# Minibinder mutations against a Chromadorea SCP domain-containing protein

Target sequence: MTVQPHANGHHPFALQFLDANNSYRRKHSVPELQLSLELCTLATEWACFLASQRYLKYKETPDLGENITFFPKSLTAKEVCDYWYKESKVYEYNTPGWQPGTNYFTQVIWKDTKEIGIGTAPLPLVFHKHPKTNDTIPNPLNGYKVVVAFYSPPGNNNHAGQFAANVIPPLKELTSNQGLFNK

Starting binder: DERKEREKRRIKREYLREQRRIRDAMLAAREELGDTEEMFEIDYEAFQDMQENRHQFRKRMAAVDEE

Backbone model:
């Protein structure tokens, strides 16, 4: 098994993301993920494609959980994971199911997901001509990267009971007075 | 079960067609942009629409499985 610095599961970014993701999973009493070299390869290839197209879209095949976002290049793996996890603040455990603005979070902590692969790619620099002045101006996504996380088995399964079984409340939050201030 | 598989393939084709429609609309809007901040918001909105469409696709697939 061979790992390369910027494409494989032993890349510092991927290991740091795995650690951050598993820290959240432990808070939610769900098993840790294992890093998959195959999924990291797929995630890096997809990130490179998206960076070249400068728009986001799901890979679709194979059937995977897919968390995909543009971030400033400076964001650390922990900061990326924190960004996806922050949706936990608006998820309502008492009405389990898909809820708008929560699907990044529910995939991060999806109980039955076992493996993750993560990959990144910087966006190439692109410049435009200003329509009035003809000045060269930078594209607003210069300085960004694509971050792709693939999860297997996929989370966010809409079969009956799946969200309730897989999106578990965090341990400390179960003992707090959250009911008074969650709304 | 062959009936369910044909229905799932139809649902998947419709899903992918809508994903392409959203992408094409976003790319057309990009060509009209003169303001870089507005372009970023249009890209973000397009991906949110793709996420909603993917949710509806998965909901339809689950419904076929549970028939």
């Amino acid at each position: 098994m061979t790992v390369q610095p910027h494409a494989n599961g032993h890349h510092p970014f991927a290991l740091q993301f795995l650690d951050a993701n598993n820290s959240y999973r432990r808070k939610h009493s769900v098993p840790e993920l294992q890093l998959s070299l195959e999924l990291c390869t797929l995630a890096t290839e997809w990130a490179c494609f998206l960076a070249s197209q400068r728009y986001l879209k799901y890979k679709e095949t194979p059937d995977l959980g897919e968390n995909i976002t543009f971030f400033p290049k400076s964001l650390t793996a922990k900061e990326v994971c924190d960004y996806w996890y922050k949706e936990s603040k608006v998820y309502e455990y008492n009405t389990p199911g898909w809820q708008p603005g929560t699907n990044y979070f529910t995939q991060v902590i999806w109980k039955d997901t076992k493996e993750i692969g993560i990959g990144t790619a910087p966006l190439p620099l692109v410049f435009h001509k200003h329509p009035k002045t003809n000045d060269t101006i930078p594209n607003p996504l210069n300085g960004y990267k694509v971050v792709v996380a693939f999860y297997s088995p996929p989370g966010n399964n809409n079969h009956a009971g799946q969200f309730a079984a897989n999106v578990i409340p965090p341990l400390k939050e179960l003992t707090s007075n959250q009911g008074l201030f969650n709304k | 079960d062959e009936r369910k598989e044909r229905e799932k393939r139809r649902i998947k084709r419709e899903y992918l067609r809508e994903q392409r429609r959203i992408r094409d609309a976003m790319l057309a809007a990009r060509e009209e942009l003169g303001d870089t901040e507005e372009m970023f918001e249009i890209d973000y909105e397009a991906f949110q629409d793709m996420q909603e469409n993917r949710h509806q696709f998965r909901k339809r697939m689950a419904a076929v499985d549970e028939e």

All structures and binding effects here, however plausible, are computed rather than measured.

## Y15W/E66D

Q: Where is the Y15W/E66D candidate predicted to land relative to the parent sequence, initially the starting binder?

A: Below it. In the binder's first helix, Y15 hydrogen-bonds to target E60, which the bulkier W15 only grazes. In the second helix, D66 preserves E66's contacts with target H159 and A160, so position 15 is the likelier culprit. Only improvements carry forward, so both mutations are dropped.

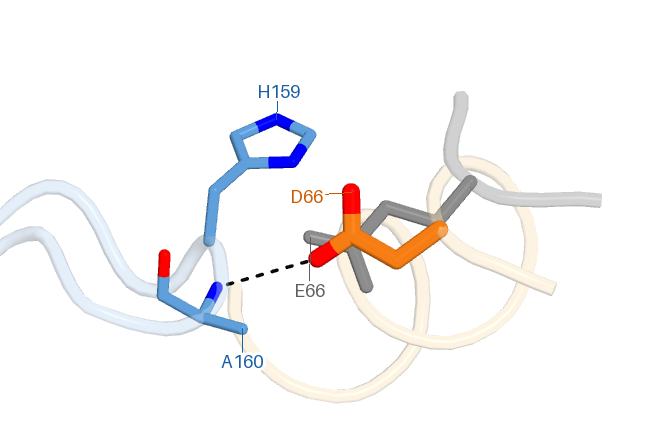
E66D beside target H159 and A160, with the old side chain gray, the new one orange and target residues blue. The close-ups each come from a single predicted structure, whose polar contacts are dashed; the discussion ignores those that don't recur across predictions.

## F40M/Q51L/R54M

Q: Where does F40M/Q51L/R54M stand against the parent sequence in predicted binding?

A: Far behind, with no reliable pose. In the parent's second helix, F40 rests on target L141 and Y144, Q51 hydrogen-bonds to target Y104, and R54 forms salt bridges with target E60 and E66. Nonpolar replacements at 51 and 54 cannot supply those bonds.

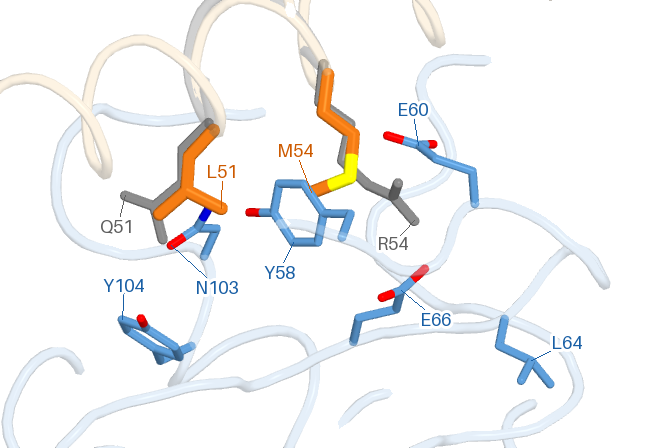
R54M and Q51L, overlaid on the parent's pose, near target Y58, E60, E66 and Y104.

## Y15R/Q19E/D43E

Q: Is Y15R/Q19E/D43E predicted to bind worse than the parent sequence?

A: Yes, far worse, and its placement is uncertain. Binder Y15 loses the ring that lies against target E60, and Q19E puts a potentially repulsive charge near that same acid. Binder D43, in the second helix, has little contact to lose.

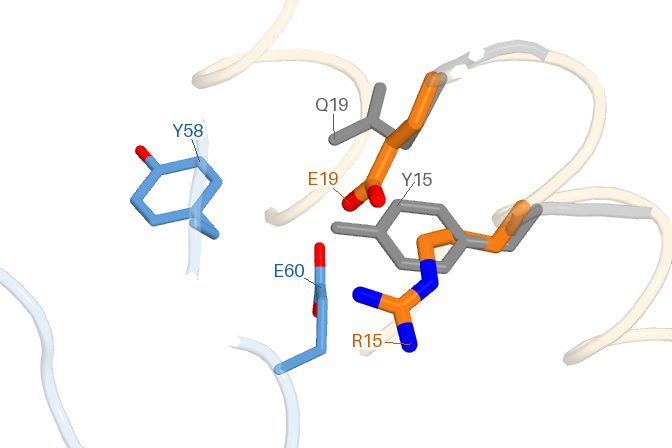
Y15R and Q19E, overlaid on the parent's pose, near target Y58 and E60.

## Y15N/M26Y/A62Q

Q: Does Y15N/M26Y/A62Q compromise predicted binding relative to the parent sequence?

A: Yes, severely, leaving no dependable pose. Binder N15 may be too short to reach target E60. Larger side chains could also crowd the places where binder M26 meets target Y55 and binder A62 meets target N158 and H159.

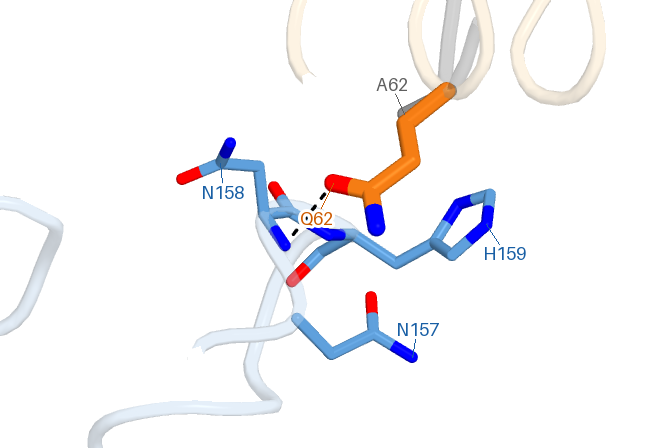
A62Q beside target N157, N158 and H159.

## R30K/R58E

Q: What does R30K/R58E do to complex formation?

A: Complex formation is predicted to be disfavoured, and the pose is unresolved. Binder R30, in the first helix, hydrogen-bonds to the backbone of target R54, a geometry lysine may not reproduce. R58E reverses a binder charge near target D63, although the original contact is faint.

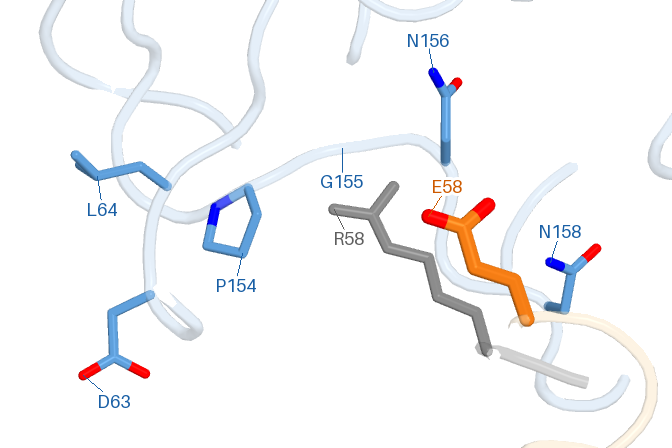
R58E near target D63, L64 and N158.

## Q51N/R54F

Q: Claim: Q51N/R54F is a better predicted binder than the parent sequence. Agree or disagree?

A: Disagree; it is far worse, with no trustworthy pose. Binder N51 may fall short of target Y104, and binder F54 has no charge to pair with target E60 and E66.

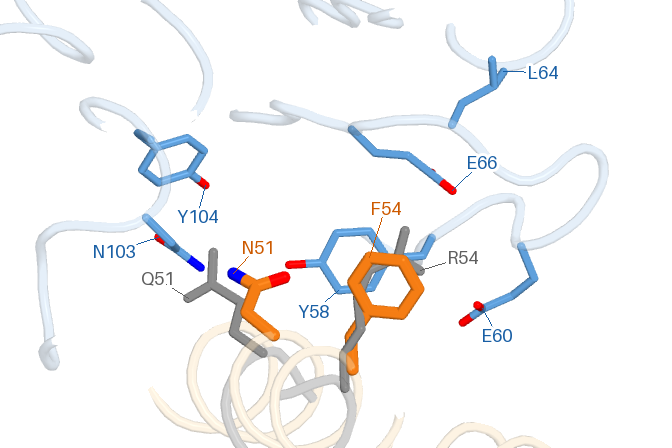
R54F and Q51N, overlaid on the parent's pose, near target E60, E66 and Y104.

## F47Y/E66P

Q: Where is F47Y/E66P predicted to land relative to the parent sequence?

A: Far below it, without a clear pose. Binder F47, in the second helix, nestles against target L56, K57 and Y58, where an added hydroxyl may fit poorly. Proline at binder position 66 could distort the helix end and lacks the side chain that bonds to target A160's backbone.

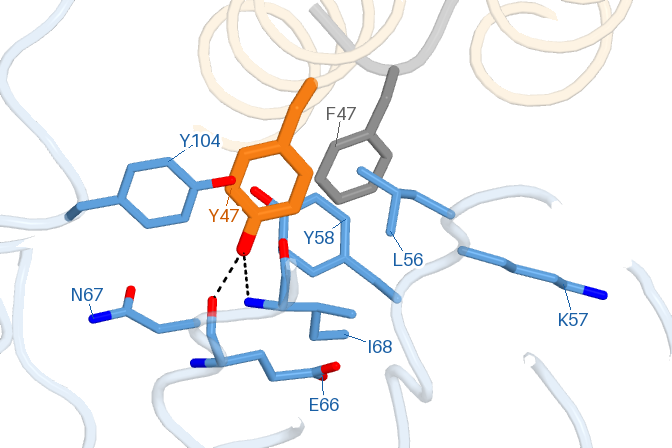
F47Y beside target L56, K57, Y58 and I68.

## R54F/K59N/D65L

Q: Where does R54F/K59N/D65L stand against the parent sequence in predicted binding?

A: Behind it, with placement in doubt. The binder again gives up R54's salt bridges, and L65 cannot replace D65's hydrogen bond to target H159. Binder K59 only brushes target N158, so it probably matters less.

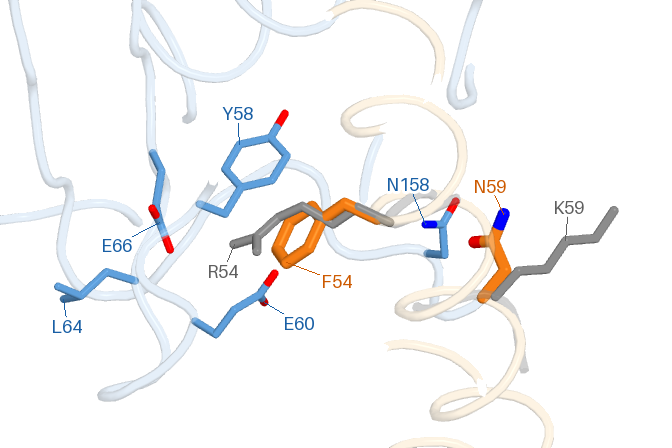
R54F and K59N, overlaid on the parent's pose, near target E60, E66 and N158.

## Q51N/R54H

Q: Is Q51N/R54H predicted to bind worse than the parent sequence?

A: Yes, far worse, and no convincing pose emerges. Shorter than arginine and mostly neutral, binder H54 seems ill suited to target E60 and E66. The shortened binder N51 may share the blame.

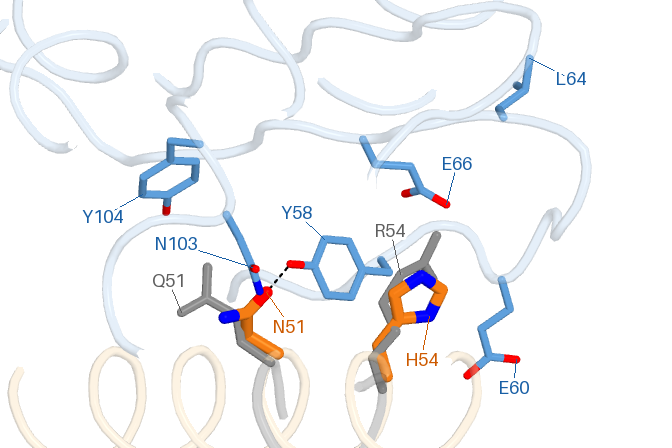
R54H and Q51N near target E60, E66 and Y104.

## Q51E/D65N

Q: Does Q51E/D65N compromise predicted binding relative to the parent sequence?

A: Yes, greatly, and the pose is unreliable. Both mutations keep their shape but change charge. Binder E51 may place an unpaired acid against target Y58 and Y104, while binder N65 may hold target H159 less well.

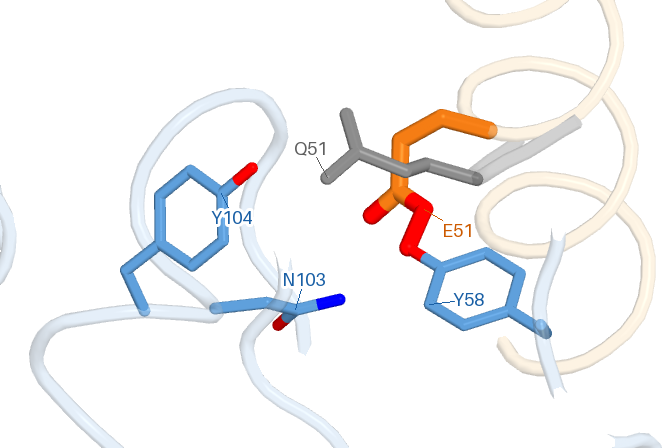
Q51E beside target Y58, N103 and Y104.

## R23E/T36S

Q: What does R23E/T36S do to complex formation?

A: Complex formation is predicted to be strongly favoured. Binder R23, in the first helix, sits near the like charge of target K57. E23 instead forms a salt bridge with it and hydrogen-bonds to target Y55. In the binder's loop, S36 touches target P140 just as T36 does, so the charge reversal is the likelier cause. Binder Q19 also gains a hydrogen bond to target E60. This candidate becomes the parent sequence.

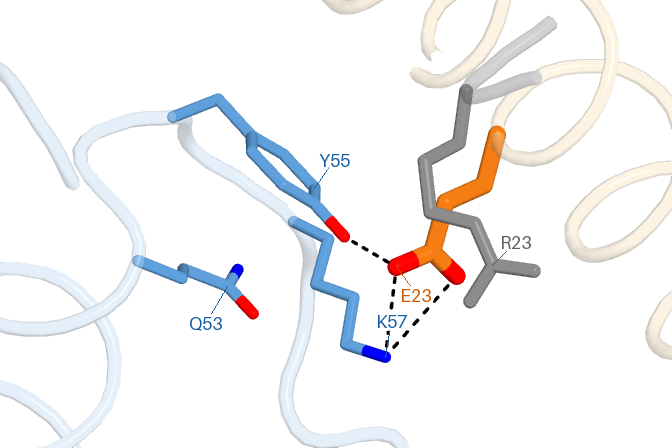
R23E beside target Q53, Y55 and K57.

## L16P/M50K

Q: Claim: L16P/M50K is a better predicted binder than the parent sequence. Agree or disagree?

A: Disagree; it is far worse. Binder P16 loses L16's contact with target E60 and may kink the first helix. Binder K50 trades M50's packing against target K57 for a hydrogen bond to target L56's backbone, bringing positive charge to an already basic spot. Binder R54 also loses its bond to target L64's backbone.

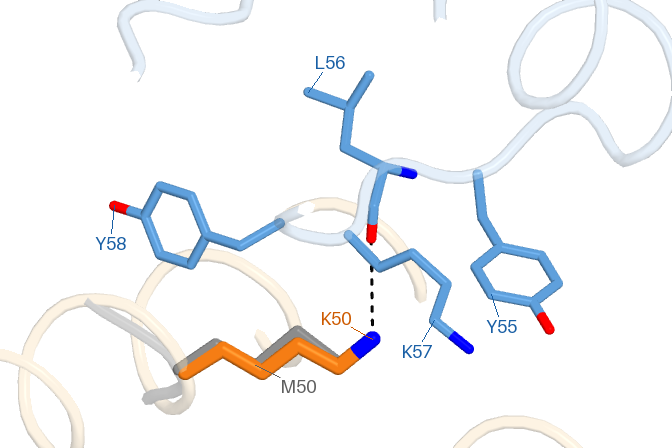
M50K beside target L56, K57 and Y58.

## R17A/D43S/Y44M

Q: Where is R17A/D43S/Y44M predicted to land relative to the parent sequence?

A: Above it. Binder Y44, in the second helix, has no lasting target contact, whereas flexible M44 settles against target F70, joined by binder F40. This hydrophobic packing may outweigh the reduced contact between binder position 43 and target Y55. Binder position 17 stays clear of the target. All three mutations enter the parent sequence.

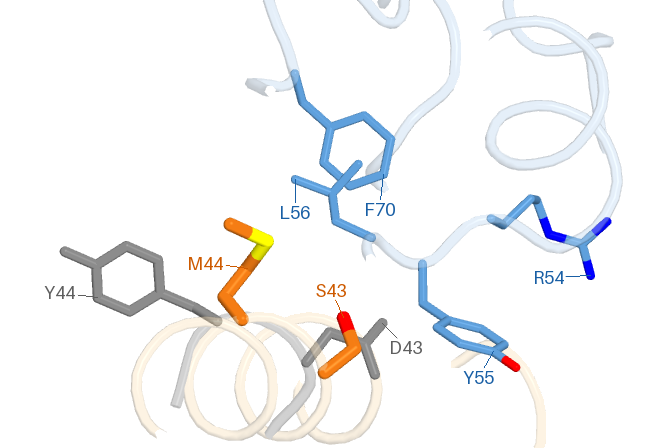
D43S and Y44M near target Y55, L56 and F70.

## Q19Y/S43R/R54Q

Q: Where does Q19Y/S43R/R54Q stand against the parent sequence in predicted binding?

A: Behind it. Binder Y19 adds packing on target K57, Y58 and E60, and binder R43 reaches target Y55, F70 and L141. However, binder Q54 forfeits the salt bridges to target E60 and E66, and binder Y15 lets go of target E60. Added surface apparently cannot repay those losses.

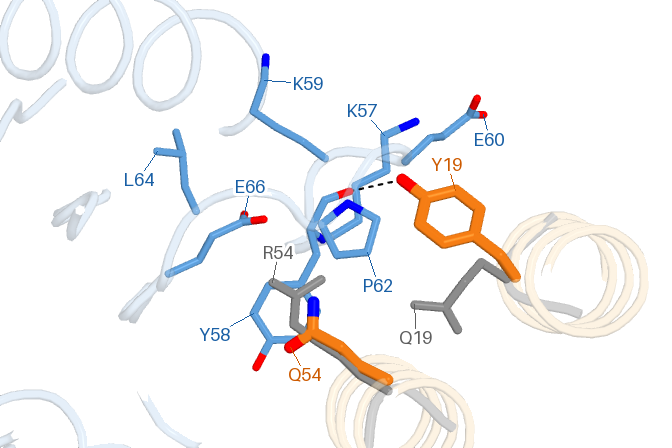
R54Q and Q19Y near target K57, Y58, E60 and E66.

## Y15H/E23F/D35Q

Q: Is Y15H/E23F/D35Q predicted to bind worse than the parent sequence?

A: Yes, far worse. Binder H15 keeps its hold on target E60, but F23 loses the salt bridge to target K57, and Q35, in the binder's loop, loses the one to target R54. Q35's new hydrogen bonds to target R54 and N139 seem a poor substitute for paired charges.

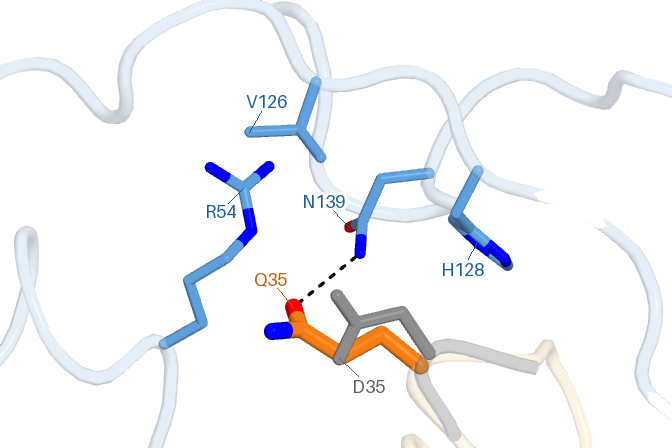
D35Q beside target R54, H128 and N139.

## R30Y/F47T

Q: Does R30Y/F47T compromise predicted binding relative to the parent sequence?

A: Yes, badly, with no credible pose. Binder R30 now hydrogen-bonds to target Q53's backbone. Tyrosine removes its charge near target R54 but may sacrifice that bond, while binder T47 is probably too small to cover target L56, K57 and Y58.

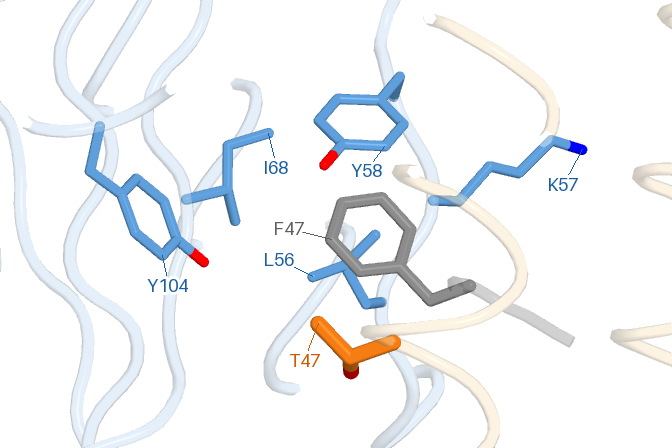
F47T beside target L56, K57 and Y58.

## K59R/M61D

Q: What does K59R/M61D do to complex formation?

A: Complex formation is predicted to be strongly disfavoured. Both second-helix positions only skim the target in the parent. Binder R59 makes no stable contact, while D61 hydrogen-bonds to target Y58 in a shifted pose. Binder L16 and Q19 leave target E60, and binder E23 stops packing against target K57. These contacts do not explain what drives the shift.

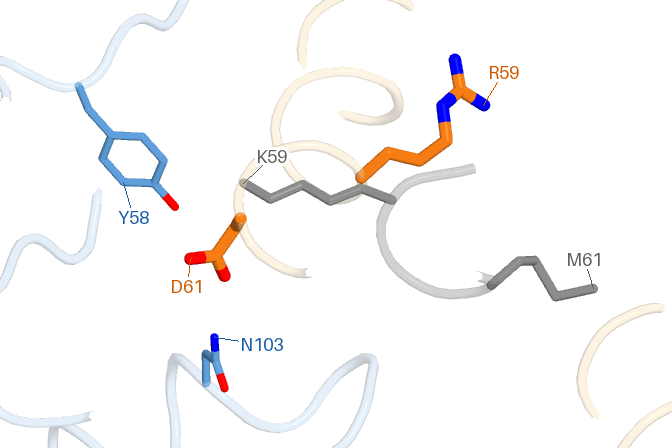
M61D and K59R near target Y58 and N103, with the parent overlaid on the new pose.

## F47Q/R58L

Q: Claim: F47Q/R58L is a better predicted binder than the parent sequence. Agree or disagree?

A: Disagree; it is far worse. Binder Q47 hydrogen-bonds to target L56's backbone but abandons target K57 and Y58, and binder L58 retains little of R58's contact with target N158. Binder M44 and M50 lose their packing too, suggesting that F47 helps seat the helix.

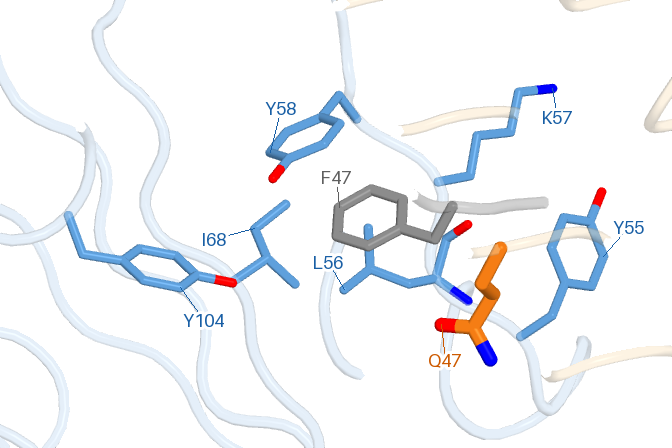
F47Q beside target L56, K57 and Y58.

## The resulting binder

The best candidate carries R17A/R23E/T36S/D43S/Y44M. It has a confidently modelled interface and is predicted to bind far better than the starting binder.

Final sequence: DERKEREKRRIKREYLAEQRRIEDAMLAAREELGDSEEMFEISMEAFQDMQENRHQFRKRMAAVDEE

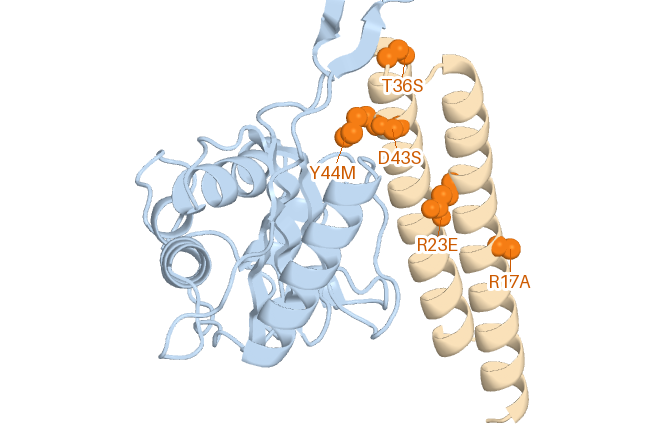
The final complex, with the target pale blue, the binder pale orange and side chains that differ from the start as orange spheres.

## What this target wants

Every candidate combines mutations, so individual preferences are inferences. The predictions favour matched charges: acids at binder positions 23 and 35 facing target K57 and R54, and arginine at binder position 54 facing target E60 and E66.

They also favour hydrophobic packing, with binder F47 and M50 on the target's L56–Y58 stretch, binder M26 and L27 on target Y55, and binder F40 and M44 on target F70. Hydrogen bonds from binder Y15, Q51 and D65 to target E60, Y104 and H159, respectively, appear worth keeping.

The predictions discourage positive charge beside target K57, prolines in the binder's helices, and trading salt bridges or aromatic packing for neutral hydrogen bonds.